Biochemist: The target is a nuclear transport factor 2 family protein from Frankiaceae: MAVFHSAATAAAGTGTDQLVHRLLAAVGGGNWDELSEILHPEFTITEPRSLPWGGVHIGIGSYITLMTAIVGMFDLDFRTEWLLRQGDRMILRATVTFTDRATGNNVAMPTVELFTISGGLLRASEVYFADTAALLALLPSAG

The starting nanobody, numbered sequentially, is: QVQLVESGGGLVQPGRSLRLSCAASGYLTPFLHFAWYRQAPGKQRELVASIDYRGRTDYADSVKGRFTISRDNGKNTVYLQMNSLKPEDTAVYYCNVEYSNYWGQGTQVTVSS

Predicted starting complex, target first:
């Protein structure tokens, strides 16, 4: 069952070059069981601290819960633009549209994710949204 | 990595009430959305009620006005209050975290004279 829309480019390549594309396909398709073949067991994702779900999330289980929560809050349109690799680092540039499922209000913004590879798997991700203030404005204020 | 355990099912007469509980454990966040589904013998599983992280609810037409979903984040528990039960409500009821593969094992509700 698909959990978000992603306009993925053709997945050609070898070895670890495809890990990010495989991650996006697996999460977008709701294929959570595949994540152990993509993510290191100690995989960490760091989200912008100003967001209610911000901070460091450790482990595949925490990642699944985080993504489940986010796709529950928003209908996501994740459009990848390019992916660059240097050594054990990869940089994903995308445009993500967040549509609040309750209100229909939306915002689109550039995003960057920095990935680290270790042991042939994605080990870490740091997430950067161009405009965390605009994303916060979609959410209900405290209480 | 999230476990869901339903309870509160049983055999009741038409017109009576039951309250189902769904206890969640594991890697939890307040932002999860929950739902109750049901499946009667020989039928497809159908959505009964949902509750989002803000407490906004939605219901299948067949249960509106009779069933109420609620959540207690302090106890990590989701409830389904089922009033004015009808034989058509007979099914196994499942708790689910929406947009996930997290499901409970189900609890049987039987409404019969």
């Amino acid at each position: 069952m698909a959990v978000f829309h992603s306009a993925a480019t053709a997945a050609a390549g070898t070895g670890t070059d495809q890990l990010v594309h495989r991650l996006l396909a697996a999460v977008g398709g709701g294929n959570w069981d595949e994540l152990s073949e993509i993510l290191h067991p100690e995989f960490t994702i760091t989200e912008p601290r100003s967001l209610p779900w911000g901070g460091v999330h450790i482990g595949i289980g925490s990642y699944i819960t985080l993504m489940t929560a986010i796709v529950g809050m928003f209908d996501l349109d994740f459009r990848t633009e390019w992916l660059l690799r240097q050594g054990d680092r990869m940089i994903l540039r995308a445009t993500v549209t967040f549509t609040d499922r309750a209100t229909g209000n939306n915002v689109a913004m550039p995003t960057v994710e920095l990935f680290t590879i270790s042991g042939g798997l994605l080990r870490a991700s740091e997430v950067y949204f161009a405009d965390t203030a605009a994303l916060l404005a979609l959410l209900p204020s405290a209480g | 990595q999230v476990q869901l355990v339903e309870s509160g099912g049983g055999l009741v007469q038409p017109g009576r009430s039951l309250r189902l509980s769904c206890a969640a454990s594991g890697y939890l966040t307040p932002f999860l959305h929950f739902a109750w589904y049901r499946q009667a013998p020989g039928k497809q599983r159908e959505l009964v009620a949902s509750i989002d992280y803000r407490g906004r609810t939605d219901y299948a037409d067949s249960v509106k006005g009779r069933f109420t979903i609620s959540r207690d984040n302090g106890k990590n528990t989701v409830y389904l209050q089922m009033n004015s039960l009808k034989p058509e409500d007979t099914a196994v009821y499942y708790c689910n975290v929406e947009y996930s593969n997290y499901w409970g094992q189900g609890t049987q509700v039987t409404v019969s004279s």

Structural biologist: All structures and outcomes here come from comparing computed interfaces, not from measurements.

Biochemist: What happens when the nanobody's phenylalanine 31 goes to serine and valine 97 to asparagine?

Structural biologist: The modelled interface deteriorates sharply, with no reliable placement. Phe31 lies against target Pro52, Trp53 and Met73, while Val97 grazes target Thr68. Serine probably cannot cover that hydrophobic patch, though either edit could be responsible.

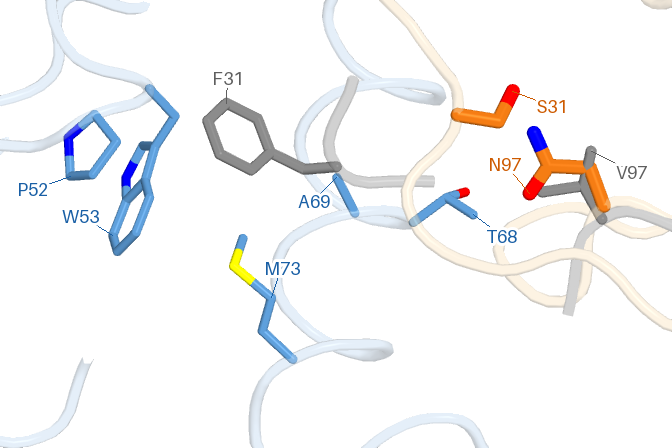
Phenylalanine 31 to serine and valine 97 to asparagine, overlaid on the earlier pose, with old side chains gray, new ones orange, and target residues including Trp53 and Thr68 blue. Dashes in these pictures mark polar contacts in a single prediction; the description keeps to bonds found in a majority of the models.

Biochemist: And phenylalanine 31 to leucine, histidine 33 to arginine and tyrosine 99 to tryptophan?

Structural biologist: The modelled interface improves greatly, making this mutant the current lead. Leu31 keeps the hydrophobic patch, Arg33 touches target Gly72 without histidine's hydrogen bond, and Trp99 retains target Val71 and Arg101. Nearby, Tyr27 now bonds to target His57, and Leu28 meets target Thr65 and Leu66. No single edit can take the credit.

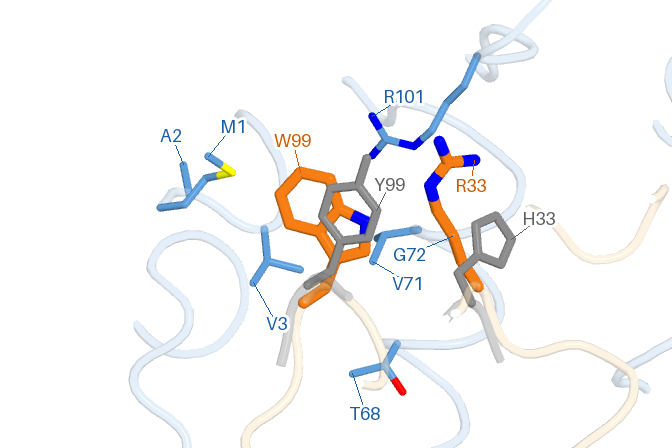
Tyrosine 99 to tryptophan and histidine 33 to arginine, near target Val71, Gly72 and Arg101.

Biochemist: What about serine 100 to histidine with tyrosine 102 to alanine?

Structural biologist: There is a large deterioration. Position 100 leaves target Thr68, Ala102 loses tyrosine's hydrogen bond and packing with target Thr65, and the nanobody shifts. Those contacts may help seat it on the helix.

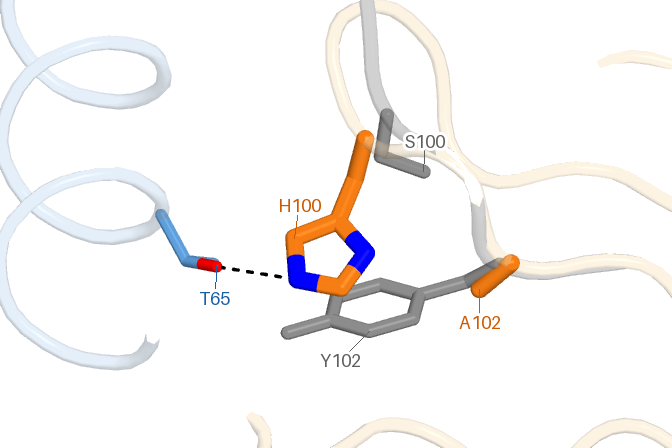
Serine 100 to histidine and tyrosine 102 to alanine near target Thr65, with the old binder overlaid on the new pose.

Biochemist: Leucine 31 to phenylalanine, arginine 54 to isoleucine and valine 97 to glycine?

Structural biologist: Together they make the modelled interface much worse. Phe31 misses target Trp53 here, Ile54 still meets target Pro140, and Gly97 loses a glancing contact. Lost charge or a looser backbone might contribute.

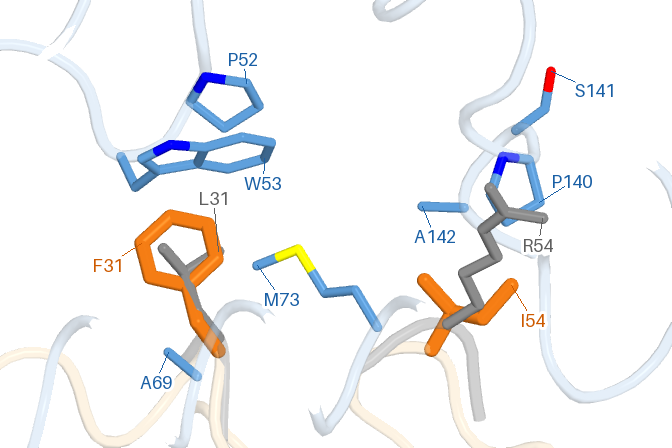
Leucine 31 to phenylalanine and arginine 54 to isoleucine, near target Trp53, Met73 and Pro140.

Biochemist: How do arginine 56 to serine and tryptophan 99 to tyrosine fare?

Structural biologist: The modelled interface improves, and both edits enter the current lead. Tyr99 adds contact with target Gly72 and a hydrogen bond to target Arg101. That may outweigh losing Arg56's salt bridge to target Asp100.

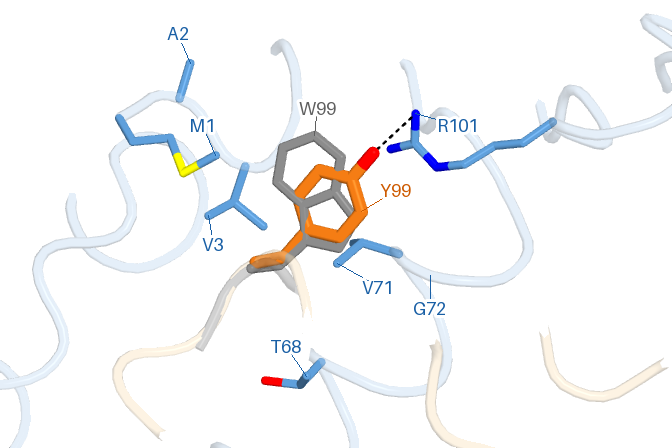
Tryptophan 99 to tyrosine, near target Val71, Gly72 and Arg101.

Biochemist: Tyrosine 99 to alanine with asparagine 101 to methionine?

Structural biologist: The modelled interface deteriorates severely, leaving the pose uncertain. Asn101 only brushes target Trp32, so the likelier cause is removing Tyr99's ring from target Val71, Gly72 and Arg101.

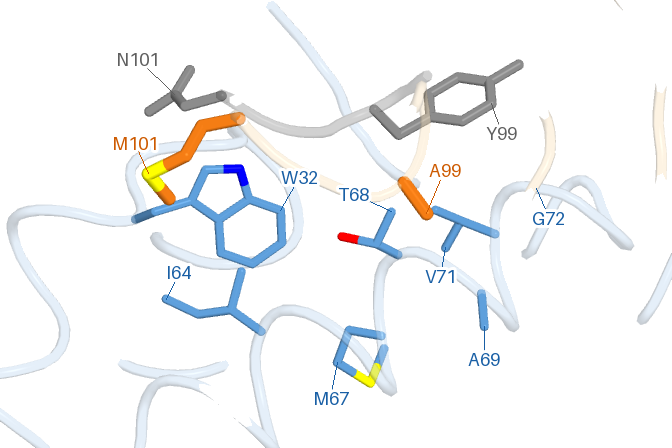
Tyrosine 99 to alanine and asparagine 101 to methionine, overlaid on the earlier pose near target Trp32 and Val71.

Biochemist: What follows from leucine 28 to glycine and arginine 33 to leucine?

Structural biologist: A steep deterioration, again without a dependable pose. In the current lead, Leu28 nestles against target His57, Thr65 and Leu66, and Arg33 against target Gly72. Glycine plausibly leaves a gap, but its effect is not isolated.

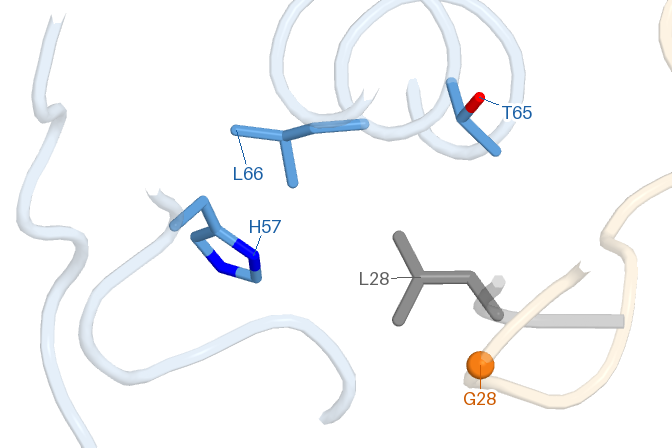
Leucine 28 to glycine, overlaid on the earlier pose near target His57, Thr65 and Leu66.

Biochemist: Arginine 54 to lysine, tyrosine 99 to phenylalanine and serine 100 to leucine?

Structural biologist: The modelled interface deteriorates. Lys54 preserves the salt bridge to target Asp100, and Leu100 stays on target Thr68. Phe99 gains other contacts but, lacking a hydroxyl, drops the bond to target Arg101, while Tyr102 loses its bond to target Thr65. These polar losses may be the cost.

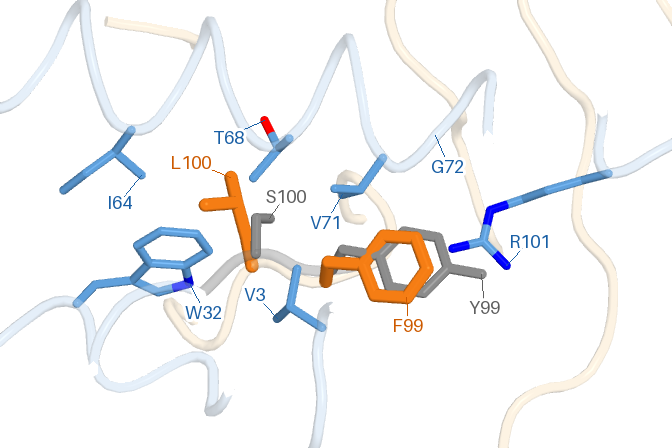
Tyrosine 99 to phenylalanine and serine 100 to leucine, near target Thr68, Val71 and Arg101.

Biochemist: And tyrosine 27 to histidine with tyrosine 102 to phenylalanine?

Structural biologist: The modelled interface is essentially unchanged, so the current lead stays. His27 keeps the hydrogen bond to target His57. Phe102 exchanges a hydrogen bond for packing against target Ile64 and Thr65, perhaps an even trade.

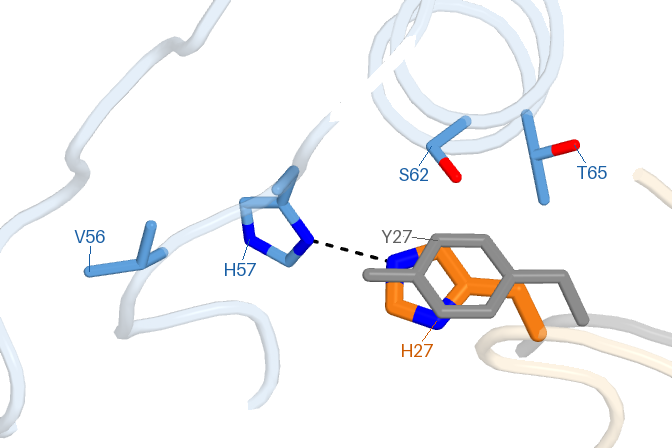
Tyrosine 27 to histidine, near target His57, Ser62 and Thr65.

Biochemist: Tyrosine 27 to tryptophan and leucine 28 to phenylalanine?

Structural biologist: With this pair, the modelled interface deteriorates badly. Trp27 lacks the bond to target His57 and only skims the surface, while Phe28 keeps none of leucine's packing. Two enlarged neighbours may not fit together.

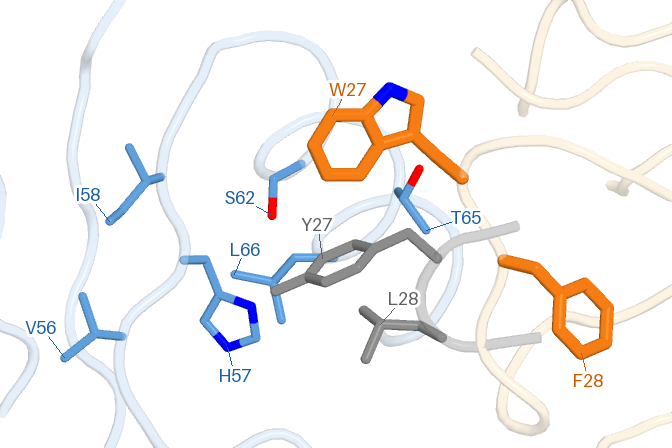
Tyrosine 27 to tryptophan and leucine 28 to phenylalanine, near target His57, Thr65 and Leu66.

Biochemist: What about leucine 28 to lysine and aspartate 52 to asparagine?

Structural biologist: The deterioration is large. Lys28 finds no stable contact, and Tyr27 loses target His57 and Ser62. Position 52 is peripheral with either residue, suggesting that a charge poorly suits leucine's partly hydrophobic site.

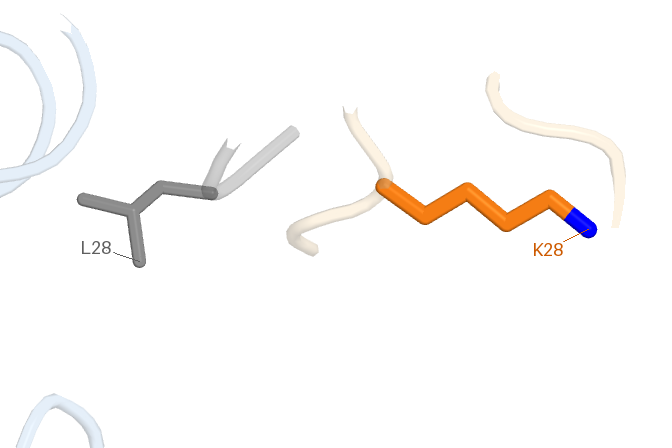
Leucine 28 to lysine, with the old binder overlaid on the new pose and no target residue close enough to draw.

Biochemist: Leucine 31 to phenylalanine with arginine 33 to threonine?

Structural biologist: This mutant's modelled interface deteriorates. Phe31 holds the same patch, and Thr33 bonds to the backbone of target Gly72. Tyr27, however, exchanges target His57 and Ser62 for other contacts, so the cost may lie in a rearranged loop.

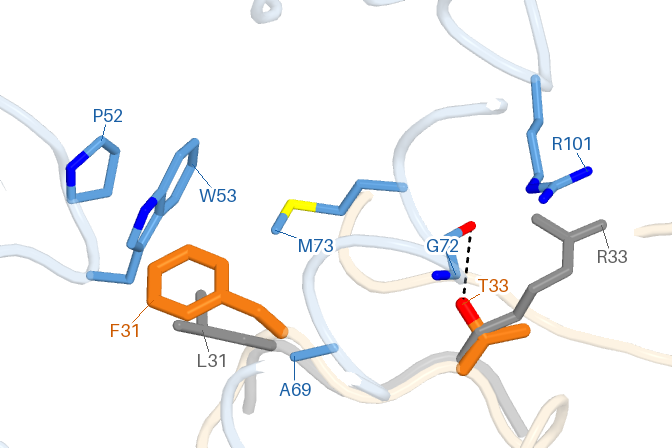
Leucine 31 to phenylalanine and arginine 33 to threonine, near target Trp53, Gly72 and Met73.

Biochemist: Tyrosine 27 to tryptophan with leucine 31 to phenylalanine?

Structural biologist: The modelled interface improves, and this becomes the current lead. Trp27 gives up tyrosine's hydrogen bond and lies against target Trp53 and His57. Phe31 keeps its patch, and Leu28 also reaches target Trp53, so three hydrophobic side chains gather there. Both edits appear in earlier, poorer mutants, so their value seems to depend on the surrounding residues.

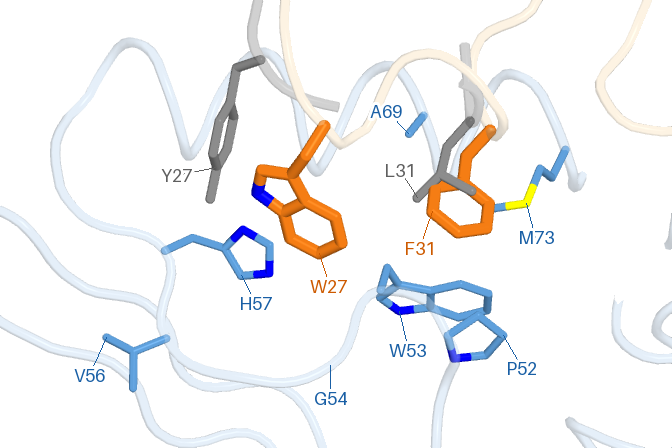
Leucine 31 to phenylalanine and tyrosine 27 to tryptophan, near target Trp53, His57 and Met73.

Biochemist: Phenylalanine 31 to isoleucine, aspartate 52 to valine and tyrosine 102 to glutamine?

Structural biologist: The modelled interface deteriorates drastically, and no credible pose emerges. Removing Asp52 should ease repulsion from target Asp100. Any such relief apparently cannot offset replacing Phe31 on the hydrophobic patch and Tyr102, which bonds to target Gly61 and Thr65.

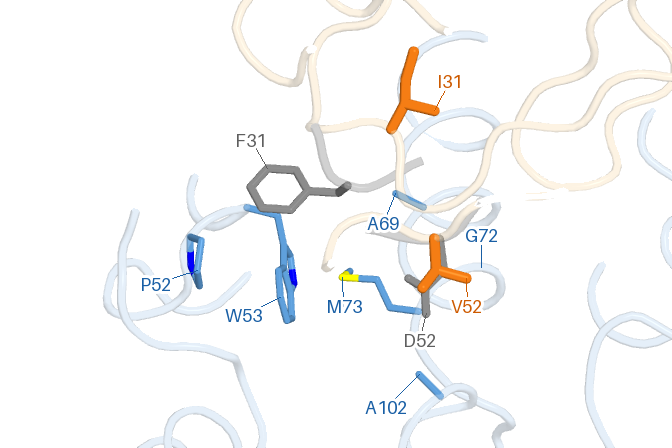
Phenylalanine 31 to isoleucine and aspartate 52 to valine, overlaid on the earlier pose near target Trp53, Met73 and Ala102.

Biochemist: Tyrosine 99 to alanine and tyrosine 102 to phenylalanine?

Structural biologist: They bring a major deterioration. Ala99 keeps a backbone bond to target Trp32 but loses target Val71, Gly72 and Arg101, while Phe102 packs without its hydrogen bonds. Since an earlier mutant tolerates Phe102, suspicion falls mainly on Ala99.

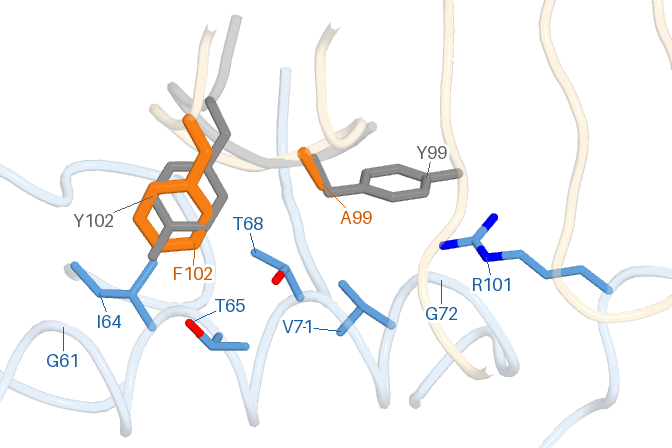
Tyrosine 99 to alanine and tyrosine 102 to phenylalanine, near target Thr65, Val71 and Arg101.

Biochemist: And leucine 32 to asparagine with tyrosine 99 to tryptophan?

Structural biologist: The modelled interface deteriorates greatly. Asn32 stays on target Ala69 and adds bonds to target Thr65 and Thr68, while Trp99 touches more surface but loses the bond to target Arg101. The pose shifts and Trp27 leaves target Trp53 and His57, which may cost more than the new contacts provide.

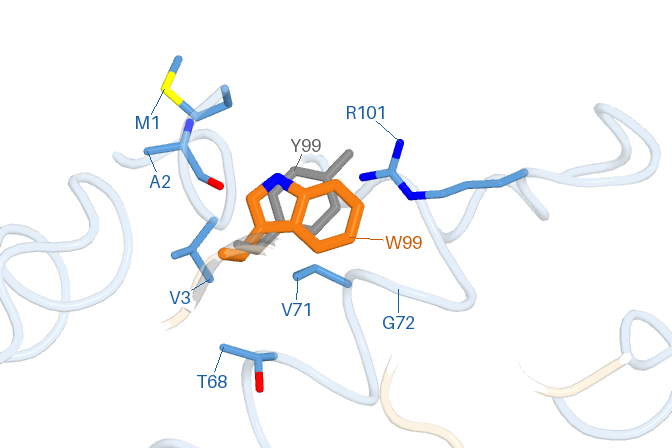
Tyrosine 99 to tryptophan, near target Val3, Val71 and Arg101.

Biochemist: Which design is best overall?

Structural biologist: The one carrying tyrosine 27 to tryptophan, histidine 33 to arginine and arginine 56 to serine, with Phe31 and Tyr99 restored. Its interface is confidently predicted and greatly improved over the start: QVQLVESGGGLVQPGRSLRLSCAASGWLTPFLRFAWYRQAPGKQRELVASIDYRGSTDYADSVKGRFTISRDNGKNTVYLQMNSLKPEDTAVYYCNVEYSNYWGQGTQVTVSS

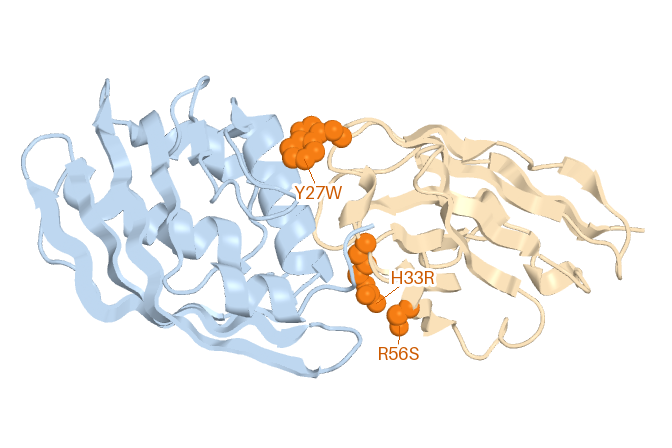
The final complex, with the target pale blue, the binder pale orange and side chains differing from the start as orange spheres.

Biochemist: What does this target want from a binder?

Structural biologist: The predictions favor hydrophobic cover around target Trp53, supplied by Trp27, Leu28 and Phe31, with leucine also workable at 31. They favor Tyr99, whose ring and hydroxyl suit target Val71, Gly72 and Arg101. Support comes from Arg33 on target Gly72, a positive residue at 54 beside target Asp100, and nonpolar Leu32, small Ser100 and an aromatic residue at 102 along the target's helix.

Because the edits come in combinations, individual preferences remain inferences. Still, the predictions disfavor mutants with glycine, lysine or phenylalanine at 28, serine or isoleucine at 31, or alanine at 99, and those that gain hydrogen bonds while pulling away from target Trp53.